# Reading an antibody interface on a Chromobacterium DNA-binding protein

The starting design is an antibody Fv that sits on helices and an adjoining loop of its target, a DNA-binding protein from Chromobacterium. All structures here are computer models, and every binding outcome is a prediction drawn from them, not a measurement.

Target sequence: MTYPTKCQYTVRPTLSTDEFAKAVGLRSPSIRKSYSRKGHALGIQPIKLPNGKLRWPLDKIEQLLTGAQQ

Starting design: VH: QVQLVESGGGLIQPGGSLRLSCAASGFPFRRFAMSWVRQAPGKGLEWVSVISTDGSTEYADSVKGRFTISRDNSKNTLYLQMNSLRAEDTAVYYCARSLPLRPALRYWGQGTLVTVSS VL: QSALTQPPSASGSPGQSVTISCTGTSSDIGGSNSVSWYQQHPGKAPKLMIYEVSYRPSGVPDRFSGSKSGNTASLTVSGLQAEDEADYYCSSSVSGTYVLVFGGGTKLTVL

A model of the two together, with the target as the first chain:
């Protein structure tokens, strides 16, 4: 069996779905449901890992939370 | 626009008490950990204390038992109660907001000076 | 007392690159992804330049970069400009906590 050698995963800070939910005050199932239906949650598109887990870009979450106080 | 504005600094004698405040605006205050960091004149940065979103607290050993961090989410205000002040507590005290769920300090106030001297 | 060691000073000419080191232990640098760098101009509050070892927050120019090897983190400032003259502090935390430690600071002079 041959595994590809790659550096294709973004080396950028991300949060788990549980962490993202905590940051925005939602439940993790609500985030997962939004992703399943729309491909995003609160306008943020996650990175889907090969194991199926979602990673949510920290910079986008920070922008969302800071902009929400306008 | 994120703003953090510290107040309550001043001149105090050793053994005295002061309460610092940090008024926060431009972000949902309750969703961020908040920290105090101090800097003695001509010296480097020293982390003092943090209060997390669930209200849990941590303190530097140098201030543990004398300082109390607190927050009032209804007023978007962070506090530092400083008791039993010593000369070595003389510093500019900065209020700082973390990144979401990470300890790095993204935004800082301009600081308030505390001078502990006879 | 700082657990992270930085050189007290560094210098370079405009347009050059300068690297500032931050050496700790396996518990604060080697095993931690929470390494950050702060810039502080005289009389001003610190500004976050790098977090999570190598990521720039919005508004920080890409000539600032960070890396880590073993127990040493590095901040590299390329294309030096006069406004880069400032004090620079590294910071880290024990993984999973908000407890921070700072390095002693490095005064960067642009010649």
């Amino acid at each position: 069996m041959t595994y590809p050698t790659k550096c294709q995963y973004t080396v950028r800070p991300t949060l788990s779905t549980d962490e993202f939910a905590k940051a925005v005050g939602l439940r993790s199932p609500s985030i997962r449901k939004s992703y399943s239906r729309k491909g995003h949650a609160l306008g943020i598109q996650p990175i889907k890992l090969p194991n199926g887990k979602l990673r949510w870009p920290l910079d986008k979450i920070e922008q969302l939370l800071t902009g929400a106080q306008q | 626009q994120v703003q953090l504005v510290e107040s309550g600094g001043g001149l105090i004698q050793p053994g005295g008490s002061l309460r610092l405040s940090c008024a926060a605006s431009g972000f949902p205050f309750r969703r961020f950990a908040m920290s105090w960091v101090r800097q003695a004149p001509g010296k480097g940065l020293e982390w003092v204390s943090v209060i997390s979103t669930d209200g849990s607290t941590e303190y530097a050993d140098s201030v543990k038992g004398r300082f109390t961090i607190s927050r009032d989410n209804s007023k978007n205000t962070l506090y530092l109660q400083m008791n039993s002040l010593r000369a070595e507590d003389t510093a500019v005290y900065y209020c700082a907001r973390s990144l979401p769920l990470r300890p790095a300090l993204r935004y800082w106030g301009q600081g308030t000076l505390v001078t502990v001297s006879s | 007392q700082s657990a992270l060691t930085q050189p007290p000073s560094a210098s370079g000419s405009p347009g050059q690159s300068v690297t500032i080191s931050c050496t700790g232990t396996s518990s604060d640098i080697g095993g931690s992804n929470s390494v950050s760098w702060y810039q502080q101009h005289p009389g001003k509050a610190p500004k976050l330049m790098i977090y999570e070892v190598s990521y720039r927050p919005s508004g920080v120019p890409d000539r600032f970069s960070g890396s880590k090897s073993g127990n040493t983190a590095s901040l590299t400032v390329s294309g030096l400009q006069a406004e880069d003259e400032a004090d620079y502090y590294c910071s880290s935390s024990v993984s999973g906590t908000y407890v921070l430690v700072f390095g002693g600071g490095t005064k960067l002079t642009v010649l």

Residues are numbered sequentially along each chain, not by an antibody numbering scheme. In the heavy chain's third binding loop, CDR-H3, P100 rests against the target's helical residues L58, I61, E62 and L65, and L101 lies on the target's K22 and A23. Heavy-chain R97 and R106 form salt bridges with target E62, and heavy-chain R102 forms one with target E19. From CDR-H1, heavy-chain P28 and F32 touch target L65, while light-chain Y51, E52 and Y55 gather around target P13.

## 1. Arginines and a proline in CDR-H3

How should a design with heavy-chain R97L, P100K, R102M and R106H rank against the starting design? Far below it in predicted binding.

No reliable pose emerges. The salt bridges to target E62 and E19 depend on the replaced arginines, and lysine brings a charge to proline's largely hydrophobic site. Either change could hurt, but this design cannot separate them.

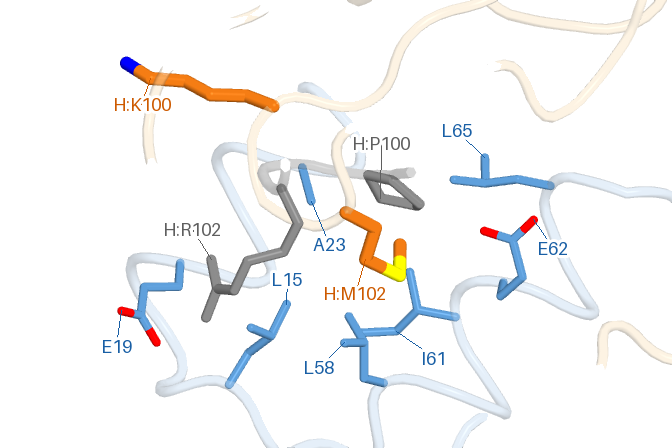
Heavy-chain R102M and P100K near target E19, L58, E62 and L65, with old side chains in gray, new ones in orange and target residues in blue. Here and below, any dashes link polar atoms that lie close in one sampled model; the text follows the consensus of the predictions, so the two can differ.

## 2. Aromatic side chains on both chains

Do heavy-chain P100Y and Y107F with light-chain Y51G leave binding unchanged? No, predicted binding falls sharply.

The model cannot place this binder with confidence. Tyrosine may be too bulky for heavy-chain position 100, and glycine removes the light-chain ring that lay on target P13 and L58. Heavy-chain Y107 only grazed the target.

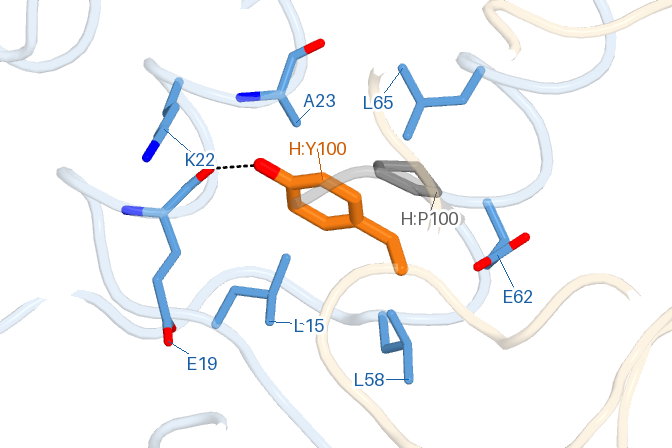
Heavy-chain P100Y among target K22, A23, L58, E62 and L65.

## 3. CDR-H1, CDR-H3 and CDR-L3

If the binder carried heavy-chain R31N and L101M with light-chain V94A, would it bind more strongly? Yes, it is predicted to, and all three mutations carry forward.

The pose shifts. Heavy-chain R31 only brushed the target, whereas N31 hydrogen-bonds to the backbone of target A23. Flexible heavy-chain M101 keeps leucine's contacts with target K22 and A23 and also reaches L15 and E19. Light-chain position 94 makes no lasting contact either way. The credit belongs to the group.

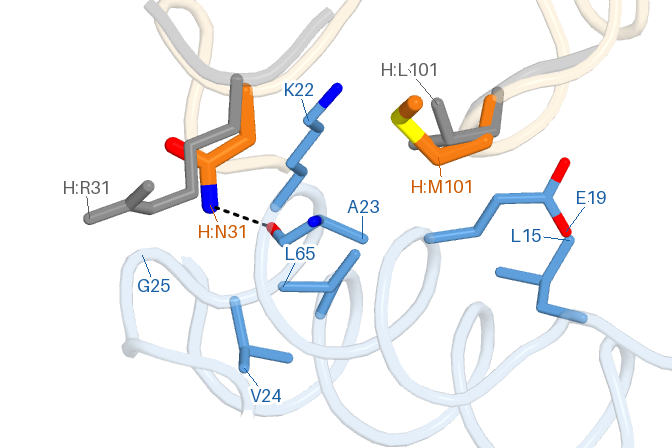
Heavy-chain L101M and R31N beside target L15, E19, K22 and A23.

## 4. Heavy-chain position 99

Heavy-chain L99V would impair recognition of the target: true or false? True, according to the prediction, so leucine stays.

In CDR-H3, leucine lightly touches target L58 and E62, while valine settles against L58. These contacts do not explain the loss.

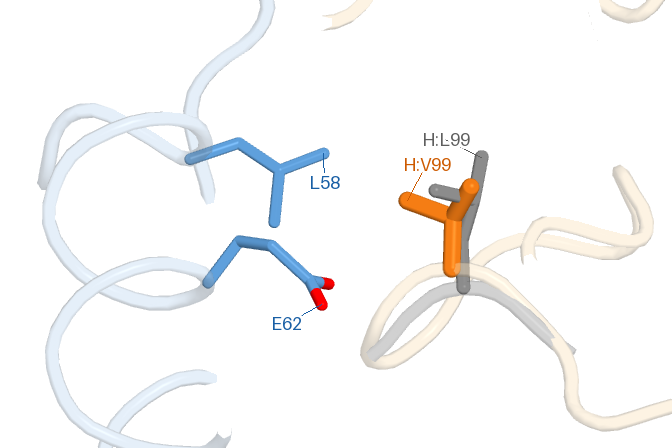
Heavy-chain L99V next to target L58 and E62.

## 5. Heavy-chain position 101

Can you tell whether heavy-chain M101N affects binding? It seems to: predicted binding weakens greatly.

Methionine spans target L15, E19, K22 and A23, but with asparagine no dependable pose is found. A short polar amide probably cannot replace a longer nonpolar chain against leucine, alanine and the carbon stems of charged residues.

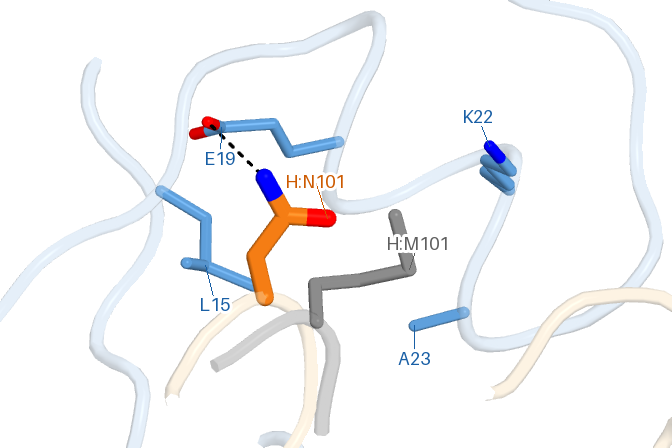
Heavy-chain M101N with target L15, E19, K22 and A23.

## 6. Light-chain position 95

Would you say light-chain S95N improves affinity? No, predicted affinity holds about steady, and the mutation is not kept.

Neither serine nor asparagine makes a stable target contact from this spot in CDR-L3, which fits the outcome.

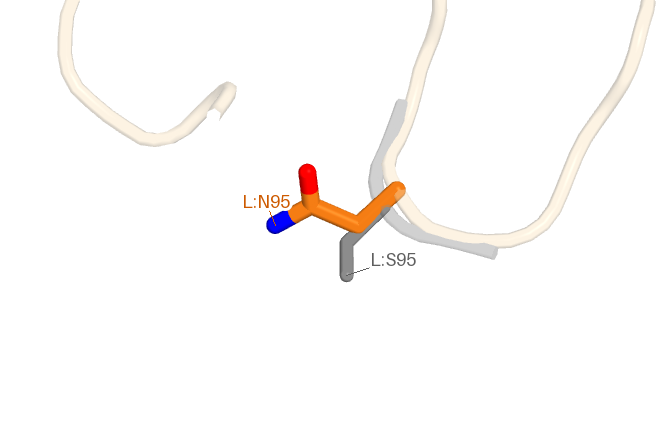
Light-chain S95N, with no target residue close enough to draw.

## 7. Around CDR-L2 and the end of CDR-H3

Where should heavy-chain Y107G with light-chain Y51F, S54F and Y55R rank against the best design so far? Far below it in predicted binding.

The pose becomes uncertain. Light-chain Y55 lay along target V11, R12 and P13, so arginine there might be repelled by R12. Light-chain Y51 touched target P13 and L58, while the other two positions had little or no contact. No single cause is isolated.

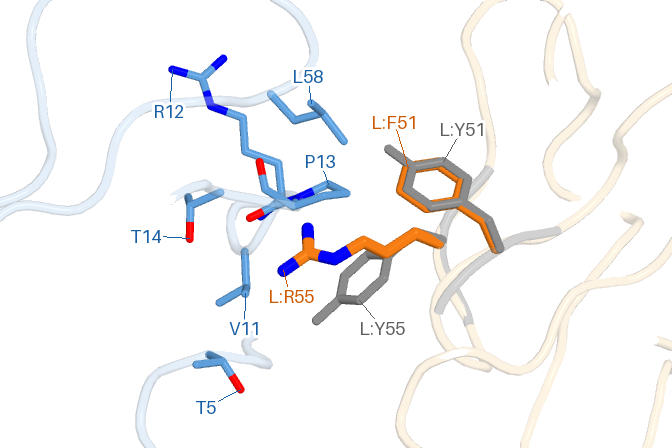
Light-chain Y55R and Y51F, overlaid on the earlier design's pose, near target V11, R12, P13 and L58.

## 8. Light-chain position 93

Does light-chain S93G leave binding unchanged? No, predicted binding rises greatly, and this becomes the best design so far.

Neither residue holds a target contact from this CDR-L3 position, so the effect appears indirect. Heavy-chain N31 now touches target L65 and hydrogen-bonds to its backbone, heavy-chain P28 moves from target L65 to T66, and heavy-chain M101 loses target A23. Glycine's backbone freedom may let the binder settle differently.

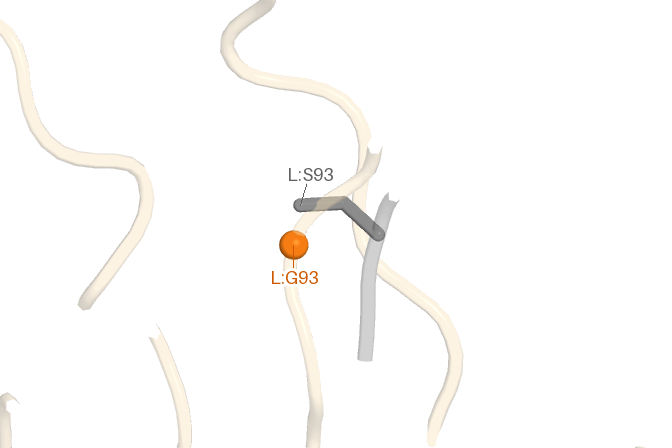
Light-chain S93G, with no target residue within drawing range.

## 9. The heavy-chain loops and light-chain framework

With heavy-chain F29I, T53H and S98N and light-chain Y51I, would binding get stronger? Yes, in the prediction, and all four mutations join the best design so far.

In CDR-H2, where threonine had no steady contact, heavy-chain H53 hydrogen-bonds to the backbone of target K22 and rests on A23. Light-chain I51 maintains the contact with target P13, and heavy-chain R106 regains its salt bridge to target E62. Heavy-chain positions 29 and 98 stay off the target. Histidine is a plausible contributor, though it is not tested alone.

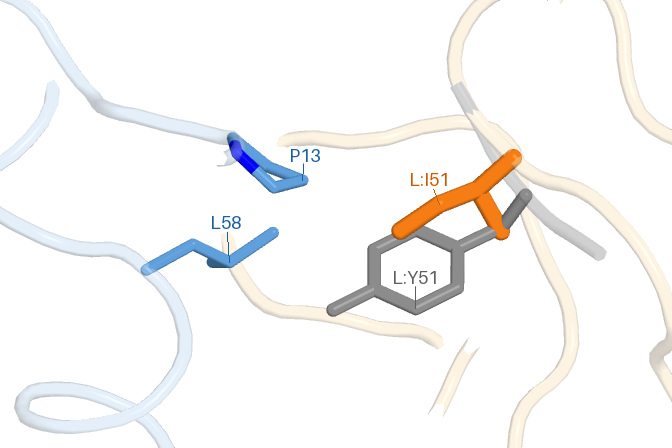
Light-chain Y51I beside target P13 and L58.

## 10. Contact residues in CDR-H1 and CDR-H3

Heavy-chain P28R, F32M, P100E and R102Y would impair recognition: is that true? Yes, predicted recognition is badly impaired.

No convincing pose remains. Heavy-chain P28 and F32 together covered target L65, T66 and Q70. Glutamate at position 100 would bring a negative charge near target E62, and tyrosine at 102 cannot form a salt bridge with target E19.

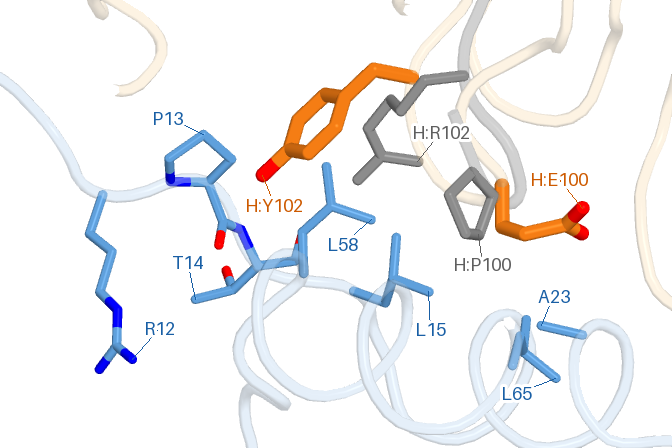
Heavy-chain R102Y and P100E, overlaid on the earlier design's pose, near target T14, L15, L58 and L65.

## 11. Heavy-chain 31 and 100, light-chain 96

Do heavy-chain N31E and P100K with light-chain G96N affect binding? They seem to: predicted binding is much weaker.

The model finds no trustworthy placement. Both heavy-chain mutations put charges where neutral residues met target L65, and glutamate lacks the amide that can donate a hydrogen bond to its backbone. Light-chain G96 merely skimmed target E19.

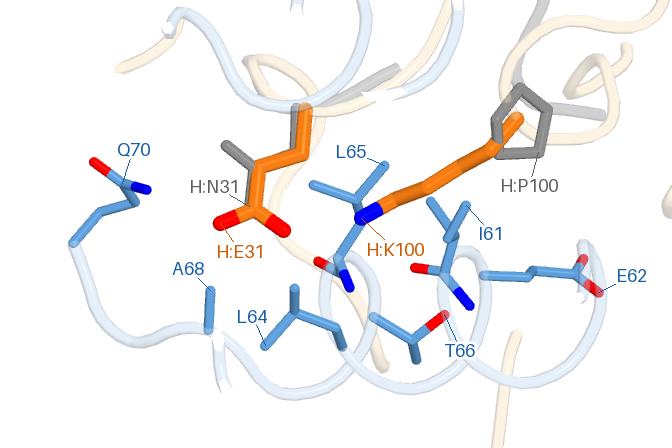
Heavy-chain P100K and N31E, overlaid on the earlier design's pose, near target I61, E62, L65 and T66.

## 12. Heavy-chain 27 and 97, light-chain 51

Could heavy-chain F27T and R97G with light-chain I51D improve affinity? No, predicted affinity drops steeply.

Glycine gives up arginine's salt bridge to target E62 and hydrogen bond to T66. Light-chain D51 scarcely reaches target P13, and heavy-chain T27 trades packing on target T66 for a hydrogen bond to the L65 backbone. That bond, and a new one from heavy-chain Y107 to target E62, apparently cannot compensate.

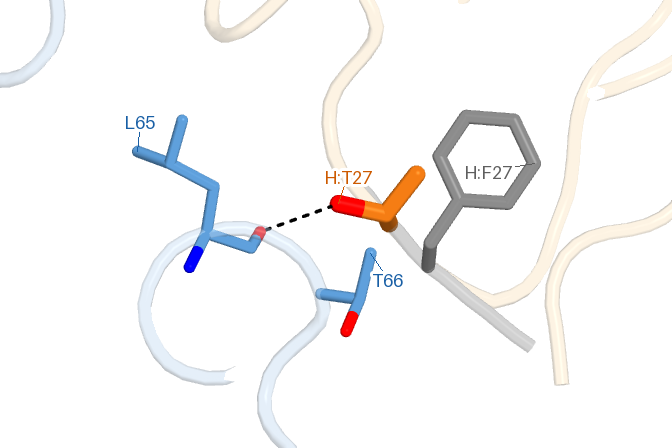
Heavy-chain F27T beside target L65 and T66.

## 13. Heavy-chain 32 and 53, light-chain 51

How should heavy-chain F32T and H53W with light-chain I51Y rank against the best design so far? Far lower in predicted binding.

Phenylalanine covered target L65 and T66, but the smaller threonine hardly reaches L65. Tryptophan keeps the hydrogen bond to the target's K22 backbone, and light-chain Y51 still meets target P13. Heavy-chain N31 loses its hydrogen bond and R106 its salt bridge, suggesting a looser hold on the target's L65 helix.

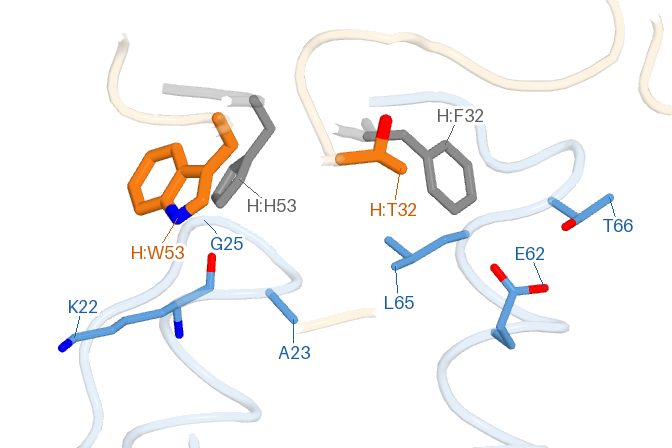
Heavy-chain H53W and F32T near target K22, A23, G25, L65 and T66.

## 14. Heavy-chain 27, 97 and 102, light-chain 95

Is binding unchanged by heavy-chain F27Q, R97S and R102Y with light-chain S95H? No, predicted binding goes down.

Serine loses arginine's bonds to target E62 and T66. Tyrosine rests on target L58 and removes a positive charge near R55, but forfeits the E19 salt bridge and the hydrogen bond to the T14 backbone. Glutamine only grazes target T66, and light-chain H95 makes no steady contact. The lost charge pairs are a likely, unproven cause.

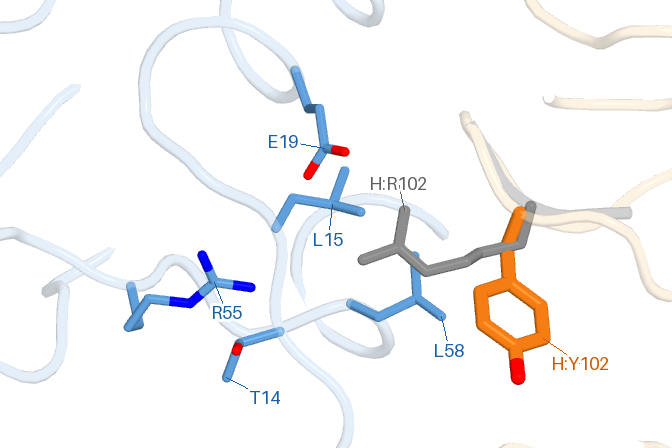
Heavy-chain R102Y among target T14, L15, E19, R55 and L58.

## 15. Arginine at heavy-chain position 100

If the binder carried heavy-chain P100R alone, would binding strengthen? No, it is predicted to weaken greatly.

Arginine touches target A23 and L65, and its backbone hydrogen-bonds to E62, but proline's packing on L58 and I61 disappears. Heavy-chain H53 loses its hydrogen bond and R106 its salt bridge. This site seems to suit a compact nonpolar ring better than a long charged chain.

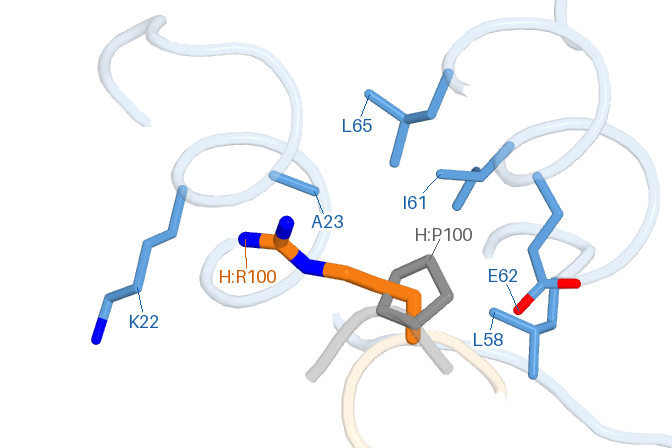
Heavy-chain P100R with target A23, L58, I61, E62 and L65.

## 16. Heavy-chain 26 and 102, light-chain 55

Is it true that heavy-chain G26Y and R102P with light-chain Y55E would impair recognition? It is, and severely, in the prediction.

The binder has no well-defined pose. Proline cannot reproduce arginine's bonds to target E19 and T14, and glutamate removes the ring lying along target T10, R12 and P13. Heavy-chain G26 made only slight contact with target T66. The individual effects remain unknown.

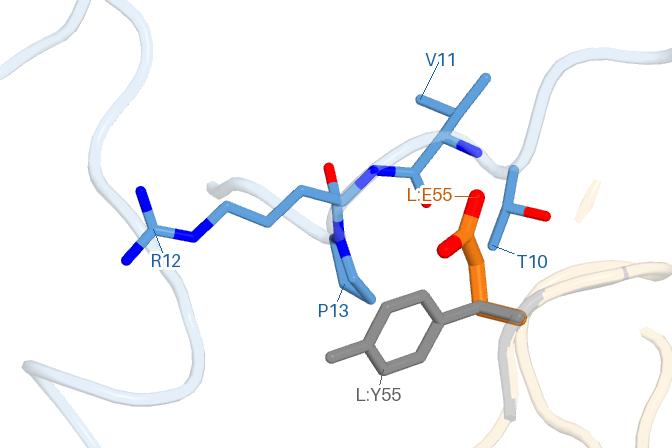
Light-chain Y55E, overlaid on the earlier design's pose, beside target T10, V11, R12 and P13.

## 17. Leucine at heavy-chain position 100

Does heavy-chain P100L affect binding? It appears to: predicted binding weakens.

Leucine retains target I61, E62 and L65, adds A23 and makes a backbone hydrogen bond to E62. However, it loses L58, and heavy-chain R97 loses its hydrogen bond to target T66. Leucine costs less than arginine, yet nonpolar character alone seems insufficient. Proline's shape or rigidity probably matters too.

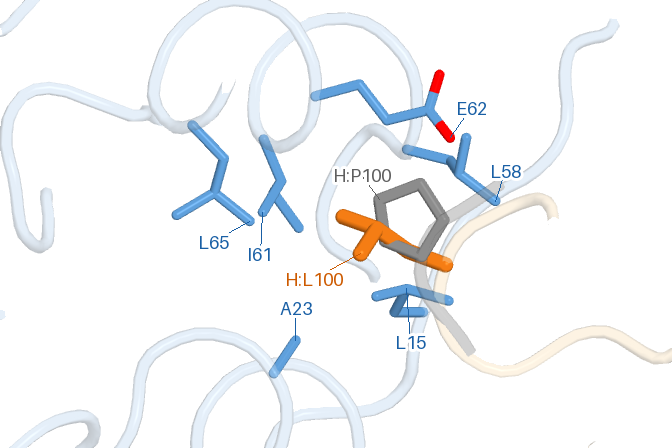
Heavy-chain P100L among target A23, L58, I61, E62 and L65.

## 18. Heavy-chain 27 and 100, light-chain 52

Would you expect heavy-chain F27L and P100D with light-chain E52D to improve affinity? No, predicted affinity falls a long way.

Heavy-chain D100 makes a backbone hydrogen bond to target E62, but sets like charges side by side and abandons L58, I61 and L65. The smaller heavy-chain L27 and light-chain D52 only skim target T66 and P13, respectively. Heavy-chain R102 also loses its salt bridge to target E19. Repulsion and lost packing may both contribute.

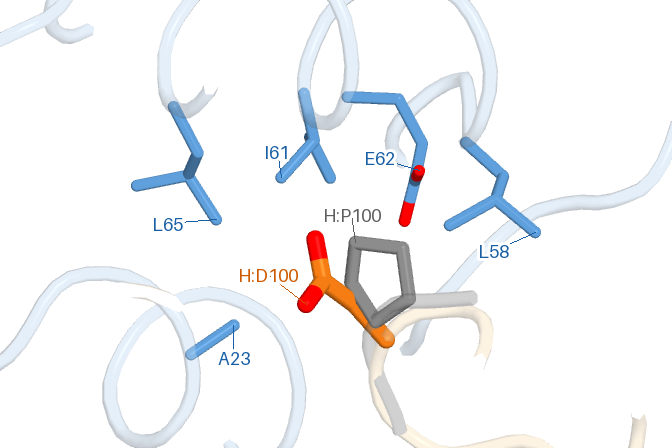
Heavy-chain P100D near target L58, I61, E62 and L65.

## What this target wants from a binder

Design 9 is the best overall, with a confidently modeled interface and far better predicted binding than the start. It carries heavy-chain F29I, R31N, T53H, S98N and L101M, and light-chain Y51I, S93G and V94A.

Final design: VH: QVQLVESGGGLIQPGGSLRLSCAASGFPIRNFAMSWVRQAPGKGLEWVSVISHDGSTEYADSVKGRFTISRDNSKNTLYLQMNSLRAEDTAVYYCARNLPMRPALRYWGQGTLVTVSS VL: QSALTQPPSASGSPGQSVTISCTGTSSDIGGSNSVSWYQQHPGKAPKLMIIEVSYRPSGVPDRFSGSKSGNTASLTVSGLQAEDEADYYCSSGASGTYVLVFGGGTKLTVL

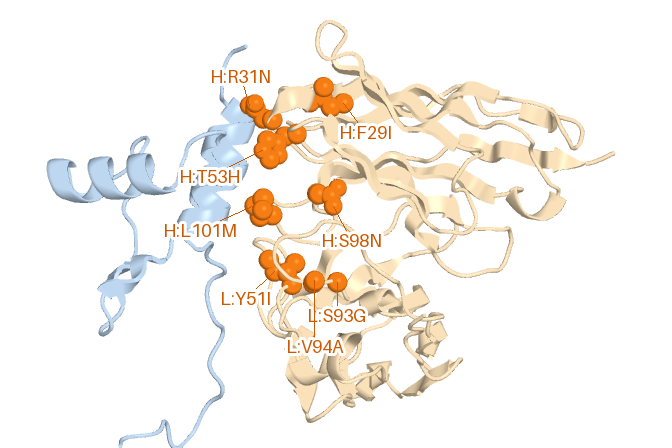
The final complex, with the target in pale blue, the binder in pale orange and side chains that differ from the start as orange spheres.

The predictions favor a nonpolar center in CDR-H3: compact heavy-chain P100 against target L58, I61, E62 and L65, and long, flexible M101 across target L15, E19, K22 and A23. Single mutations support both, and also favor leucine over valine at heavy-chain 99. Light-chain G93 is strongly favored despite having no steady target contact.

Evidence for the surrounding positions comes from grouped mutations and is less certain. It favors arginines at heavy-chain 97 and 106 for target E62, and at 102 for target E19. Aromatic heavy-chain F27 and F32 cover the target's L65 and T66 patch, while polar heavy-chain N31 and H53 bond to the target backbone at L65 and K22. Light-chain I51, E52 and Y55 supply packing around target P13.

The predictions argue against replacing heavy-chain P100, especially with a charged residue, against a short polar side chain at heavy-chain 101, and against giving up the salt bridges or aromatic packing. A new hydrogen bond is not enough to expect stronger binding if the existing fit is lost in making it.